Client: The target is a Helicobacter nucleotidyltransferase family protein: MRSELYLAYQKTTKGREMTTEQNNILSYLAVLKPELEKVGVTKLGLFGSYAKGNTHHNSDIDIVYEIDFDRFKNTIGGGFKYLVFFDKLQQQIQQQFNTDVDLCDASSMPLDKKETLLQGAIYV

The starting nanobody, numbered sequentially along its chain, is: QVQLQESGGGLVQPGGSLRLSCAASGYTSGTYSMNWVRQAPGEGREWVSGINWDDGSTYYADSVKGRFTIARDNVKNTLYLLMDSLKSDDTAVYYCARVGFDLVTGFLRFYWGQGTQVTVSS

Predicted complex (target, then binder):
């Protein structure tokens, strides 16, 4: 008796927890993830107010990533090329959603800071 | 420019099967992936499946694993989605999407098709 009712409850709860905006952003990140992995991105996710579903009209889309810098250097290049690459990525995501985007490199973030800043992050 | 044209959608009963196609035209260089993304009425877009065009690696959303198969035909430059065991909540417009970096310029190139309707109706 628990299985059908429980599964219906889980489906309804998950549907209520995810907004159209969240699904659009996460779907876009899932499309990007394999391409970003080629250049060393190891994690990609949504955090902040958009991940929690409590946005305000000036809320930024907060995106977190982690990166293997050696792989990035060997594909794209190091130094200034890193900054240019992620600036272009930020601009393209901003154009996609017509909303300001912040990209957060969490590669060296201590665990306790991840637990506070990235609480509720949804990774693709 | 690259153009993507989906086909193969239609009306099908639950438990049925469909094969979607996405014909790509226009020339591009570099590496890219091809993806299926769907949008149900009144819902946001949901990524369904992707394939890396270079090495053929495939990826699936949990909601479709074991029921859907993504495939490519490099000769015809065509992407497929074989959909089995269809359920009513698979009803959506299915979009083909292509994405890859232009490694010369560093810009992300993203192309969408027009979509094809899949309706699973009892």
């Amino acid at each position: 008796m628990r299985s059908e009712l429980y599964l219906a409850y889980q489906k309804t709860t998950k549907g209520r927890e995810m907004t159209t905006e969240q699904n659009n952003i996460l779907s876009y990140l899932a499309v990007l993830k394999p391409e970003l992995e080629k250049v060393g991105v190891t994690k990609l996710g949504l955090f902040g107010s958009y991940a929690k579903g409590n946005t305000h009209h000036n809320s930024d889309i907060d995106i977190v990533y982690e990166i293997d810098f050696d792989r990035f250097k060997n594909t794209i290049g190091g130094g200034f090329k890193y900054l240019v690459f992620f600036d272009k990525l930020q601009q393209q995501i901003q154009q996609q959603f017509n909303t300001d985007v912040d990209l957060c490199d969490a590669s060296s973030m201590p665990l306790d800071k991840k637990e506070t800043l990235l609480q509720g992050a949804i990774y693709v | 420019q690259v153009q993507l044209q989906e086909s193969g959608g239609g009306l099908v009963q639950p438990g049925g099967s469909l094969r979607l196609s996405c014909a790509a035209s226009g020339y591009t260089s570099g590496t890219y992936s091809m993806n299926w993304v769907r949008q149900a009425p009144g819902e946001g877009r949901e990524w369904v499946s992707g394939i890396n065009w270079d090495d053929g690696s495939t990826y699936y959303a949990d909601s479709v694993k074991g029921r859907f198969t993504i495939a490519r035909d490099n000769v015809k430059n065509t992407l497929y989605l074989l959909m089995d065991s269809l359920k009513s909540d698979d009803t959506a417009v299915y979009y083909c999407a292509r994405v890859g970096f232009d490694l010369v310029t560093g810009f992300l190139r993203f192309y969408w098709g027009q979509g094809t309707q899949v309706t699973v109706s009892s």

Consultant: All structures and outcomes here are computed, so experiments might show something different.

Client: Briefly, what does D55N+V104G+F110P in the nanobody do to binding?

Consultant: D55 is in CDR2 and the others are in CDR3, but the start has no reliable pose to show their contacts. The edits impair predicted binding. The variant has no reliable pose either, so contacts cannot explain why. The start remains the baseline.

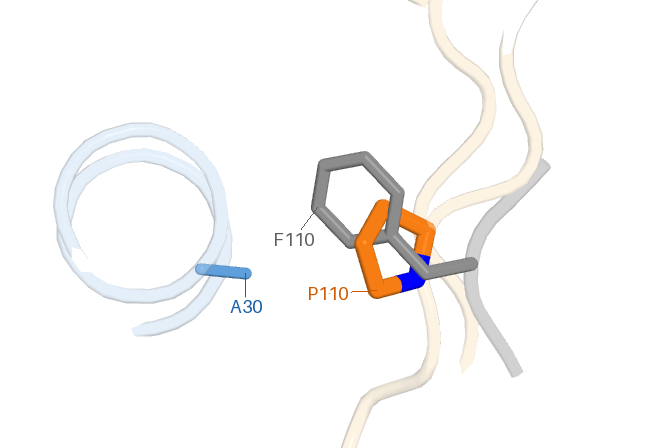
F110P near target A30, with the old binder laid onto the new pose, the old side chain gray, the new one orange and target residues blue. Throughout, dashed lines are the polar contacts of just the one model drawn; the text goes by what most predictions agree on, which may be fewer bonds.

Client: Suppose I introduce F107I+F110P, both in CDR3. What happens?

Consultant: Neither phenylalanine has contacts I can assign. Predicted binding increases, and this becomes the baseline. A defined pose appears, with P110 against target Y28 and I107 grazing target K88 and Q92. Proline may help shape the loop, but it also features in the previous trial, and neither edit can take sole credit.

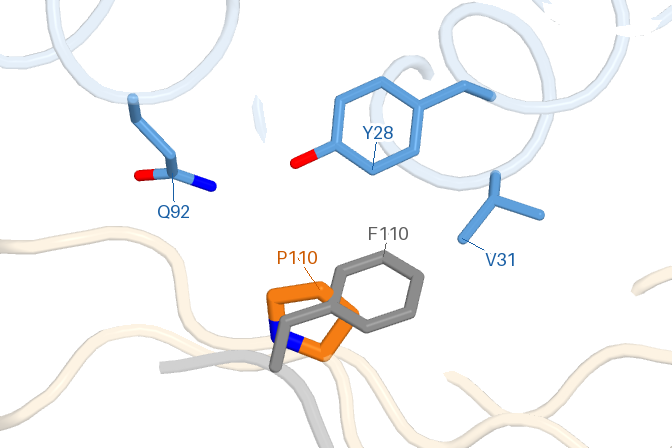
F110P with target Y28, V31 and Q92.

Client: What affinity change is expected for T31D+S33Y+N52D?

Consultant: In CDR1, T31 brushes target E35 and K38, while S33 rests on E35 and hydrogen-bonds to it, including through the backbone. N52 in CDR2 hydrogen-bonds to target K38. A large decrease is expected, with no dependable pose. Tyrosine may be too bulky for serine's place, and added negative charge may repel target E35.

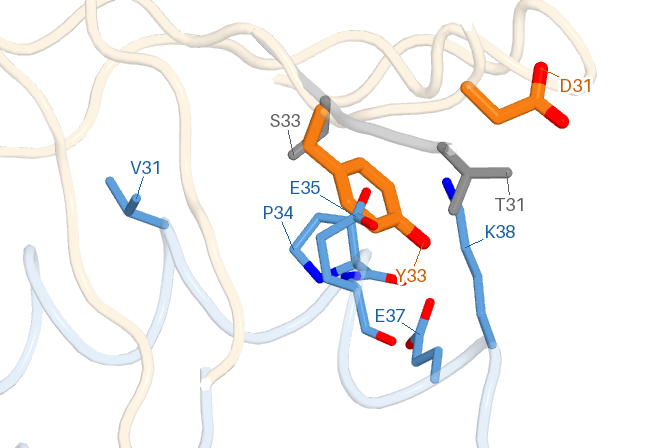
S33Y and T31D laid onto the earlier pose, with target V31, P34, E35, E37 and K38.

Client: Is binding stronger or weaker with G106Y alone?

Consultant: G106 in CDR3 only skims target F85. The prediction is much weaker, and the pose becomes uncertain. This version of the loop may need glycine's flexibility, or may be unable to position a large ring.

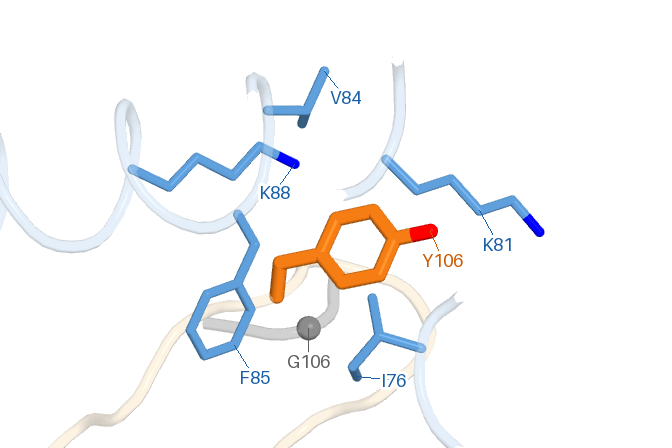
G106Y with target I76, K81, V84, F85 and K88.

Client: How would F101L+G106Y change the interaction?

Consultant: F101 in CDR3 lies against target E35, V39 and F85, and G106 just reaches that same F85. The pair is predicted to weaken it. With no trustworthy pose, I can infer only that a smaller side chain at binder position 101 is not enough to accommodate the tyrosine.

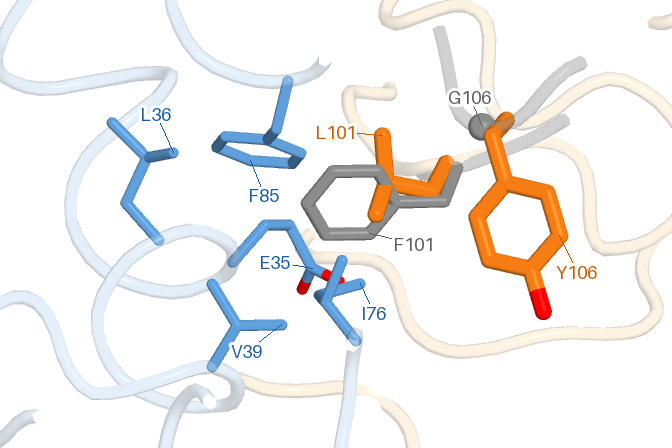
F101L and G106Y laid onto the earlier pose, with target E35, L36, V39, I76 and F85.

Client: In short, G100A and binding?

Consultant: G100 in CDR3 lightly touches target E35. The edit badly impairs modelled binding and leaves no settled pose. So slight a contact doesn't explain this, though one methyl group might alter the loop's shape in this background.

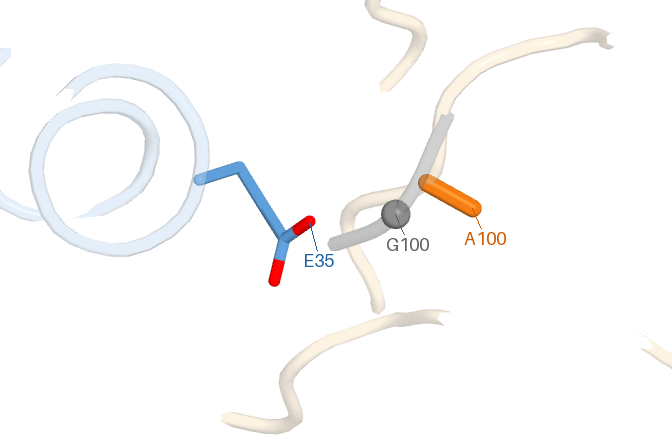
G100A with target E35.

Client: If I introduce S33E+Y59I+P110L, what happens to binding?

Consultant: Binder S33 hydrogen-bonds to target E35, Y59 in CDR2 sits on target P34, and P110 meets target Y28. Predicted binding decreases sharply, with no clear pose. A glutamate facing target E35 would plausibly be repelled, but either of the other edits could contribute.

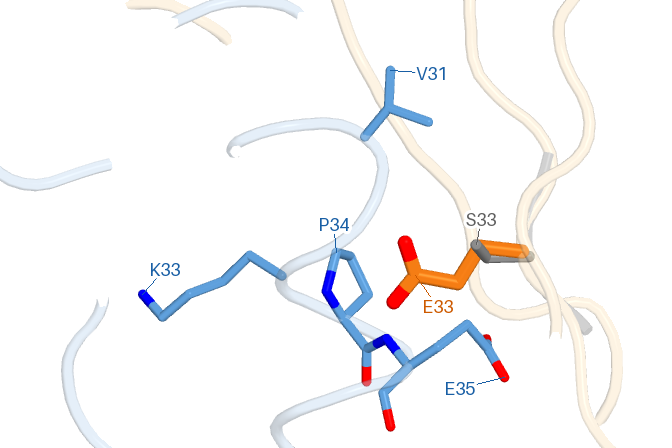
S33E laid onto the earlier pose, with target V31, K33, P34 and E35.

Client: What is the expected affinity change for G100S+F101L+G106Y?

Consultant: In the baseline, G100 grazes target E35, F101 covers target E35, V39 and F85, and G106 skims F85. An increase is expected, and all three edits carry forward. S100 still grazes target E35, L101 keeps target V39 and F85, and Y106 now nestles against target I76, V84, F85 and K88.

The ring probably helps by covering this largely hydrophobic helical patch. Only G100S separates this variant from the unfavorable F101L+G106Y, so serine makes the difference here, perhaps through loop shape, since it gains no contact.

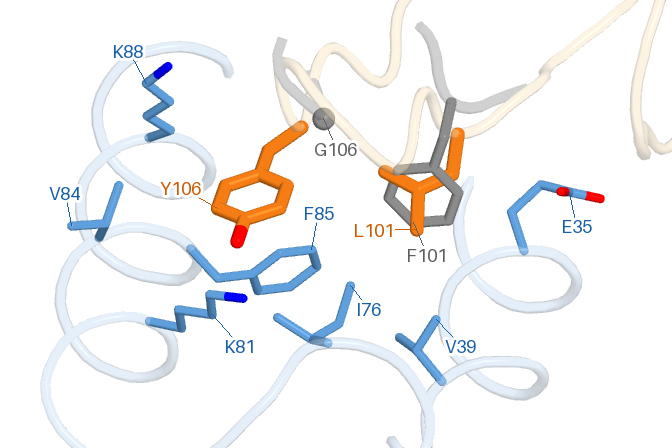
F101L and G106Y with target E35, V39, I76, K81, V84, F85 and K88.

Client: Pick the word for Y106F: stronger or weaker?

Consultant: Binder Y106 contacts target I76, V84, F85 and K88. Stronger, by prediction, making this the baseline. F106 keeps the first three and trades target K88 for K81, while binder P110 loses its packing against target V31. The patch likely suits a ring with no polar hydroxyl to bury.

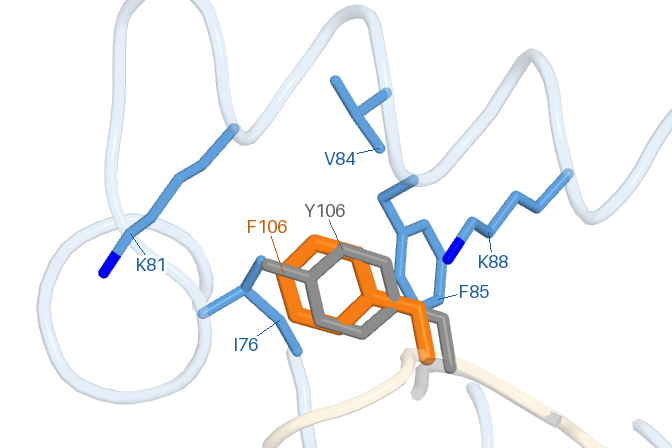
Y106F with target I76, K81, V84, F85 and K88.

Client: How would N52G+V99I+F106N affect the interaction?

Consultant: Binder N52 hydrogen-bonds to target K38, V99 in CDR3 presses against target V31 and E35, and F106 covers the hydrophobic patch. They are predicted to weaken it greatly, leaving no reliable pose. Losing the ring, losing the hydrogen bond and crowding by isoleucine are all possible causes.

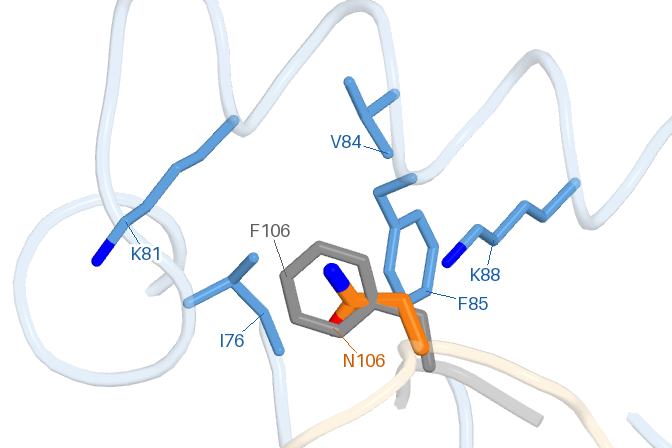
F106N with target I76, K81, V84, F85 and K88.

Client: Briefly, what does D54P+L101F+P110L do?

Consultant: D54 in CDR2 forms a salt bridge with target K38, L101 rests on target V39 and F85, and P110 brushes target Y28, L32 and Q92. The edits severely impair computed binding, and the nanobody docks differently. P54 has no consistent contact, F101 grazes target D105, and L110 lies on target L83 and D87. Removing the salt bridge and altering prolines in two loops may undo the earlier fit.

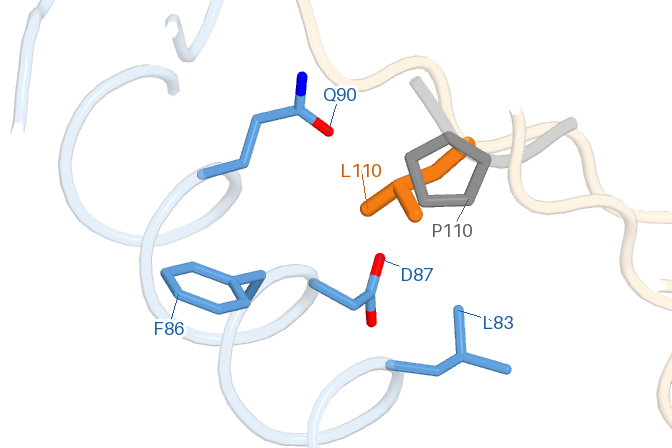
P110L with target L83, F86, D87 and Q90, the old binder laid onto the new pose.

Client: Say I introduce V99H. What happens to binding?

Consultant: Binder V99 sits against target V31 and E35. Binding decreases steeply in the prediction, and no firm pose remains. Histidine is larger and more polar, so it probably fits poorly where a compact nonpolar group meets the helix.

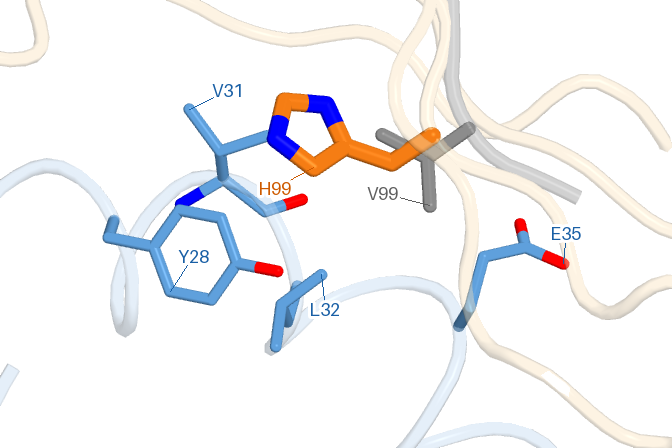
V99H laid onto the earlier pose, with target Y28, V31, L32 and E35.

Client: What affinity change should I expect from I107D?

Consultant: Binder I107 has no persistent target contact in this baseline. Expect an increase, and the edit carries forward. D107 only brushes target Q92, but packing shifts around it. Binder F106 trades target K81 for K88, R109 gains target Q92, P110 regains target V31, and L101 loses target V39. Aspartate may suit an exposed position better than isoleucine and let the loop resettle.

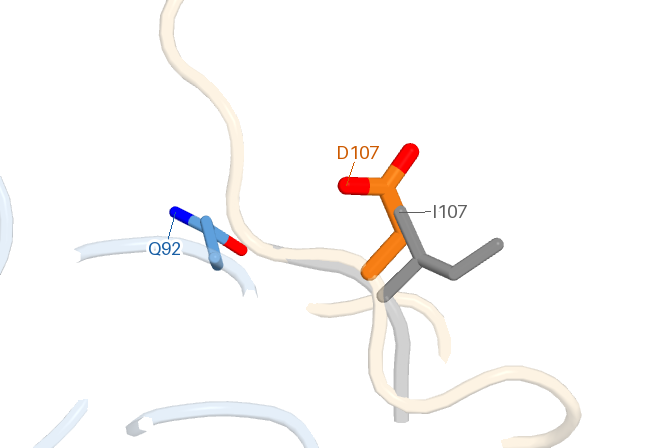
I107D with target Q92.

Client: Stronger or weaker for N35I+Y59N+F106H?

Consultant: N35 in CDR1 lies on target V31, Y59 barely reaches target E37, and F106 covers target I76, V84, F85 and K88. Weaker, as modelled. I35 keeps target V31, N59 has no stable contact, and H106 retains all but target V84. Binder L101 gains a backbone hydrogen bond to target E35 and packing on V39, while framework W47 loses target V31. A more polar ring on the hydrophobic patch may be the cost, but this trial doesn't isolate it.

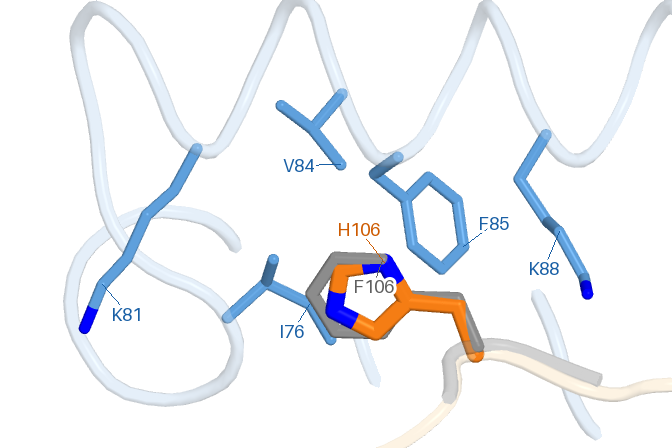
F106H with target I76, K81, V84, F85 and K88.

Client: How would S100A change the interaction?

Consultant: Binder S100 lightly touches target E35. The prediction is that it would hardly change, so the baseline stays. A100 makes the same light contact, and binder V99 picks up target L32 as L108 lets it go. Serine's hydroxyl therefore seems dispensable. Since alanine fares badly in the earlier loop, its effect apparently depends on its neighbors.

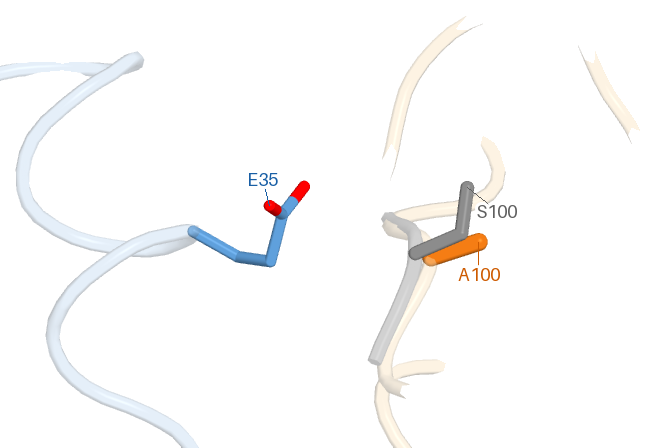
S100A with target E35.

Client: Which design comes out best overall?

Consultant: The one with G100S+F101L+G106F+F107D+F110P, which has a confidently modelled interface and far better predicted binding than the start: QVQLQESGGGLVQPGGSLRLSCAASGYTSGTYSMNWVRQAPGEGREWVSGINWDDGSTYYADSVKGRFTIARDNVKNTLYLLMDSLKSDDTAVYYCARVSLDLVTFDLRPYWGQGTQVTVSS

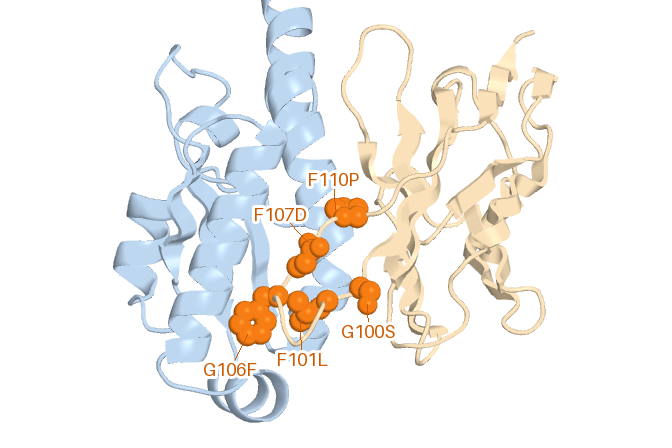
The whole final complex, with the target pale blue, the binder pale orange and side chains that differ from the start as orange spheres.

Client: So what does this target want from a binder?

Consultant: The predictions favor nonpolar CDR3 side chains against its helices. Binder position 106 does best with phenylalanine over target I76, V84, F85 and K88, in a loop with serine or alanine at 100 and leucine at 101. Compact V99 fits against target V31 and E35, L108 against target L32, E35 and L36, and P110 against target Y28, V31 and L32. Binder N35 and W47 also meet target V31, while position 107, with little contact, prefers aspartate to isoleucine.

Polar contacts surround that packing. Binder S33 hydrogen-bonds to target E35, and D54 pairs with target K38. Backbone hydrogen bonds link binder R45 to target N24 and S27, T105 to target K88, and L108 to target Q92.

The predictions disfavor histidine at binder position 99, and tyrosine at 106 while 100 is still glycine. Less certainly, because those edits come in groups, they argue against bulky or acidic residues at 33, asparagine or histidine at 106, and giving up D54 or P110.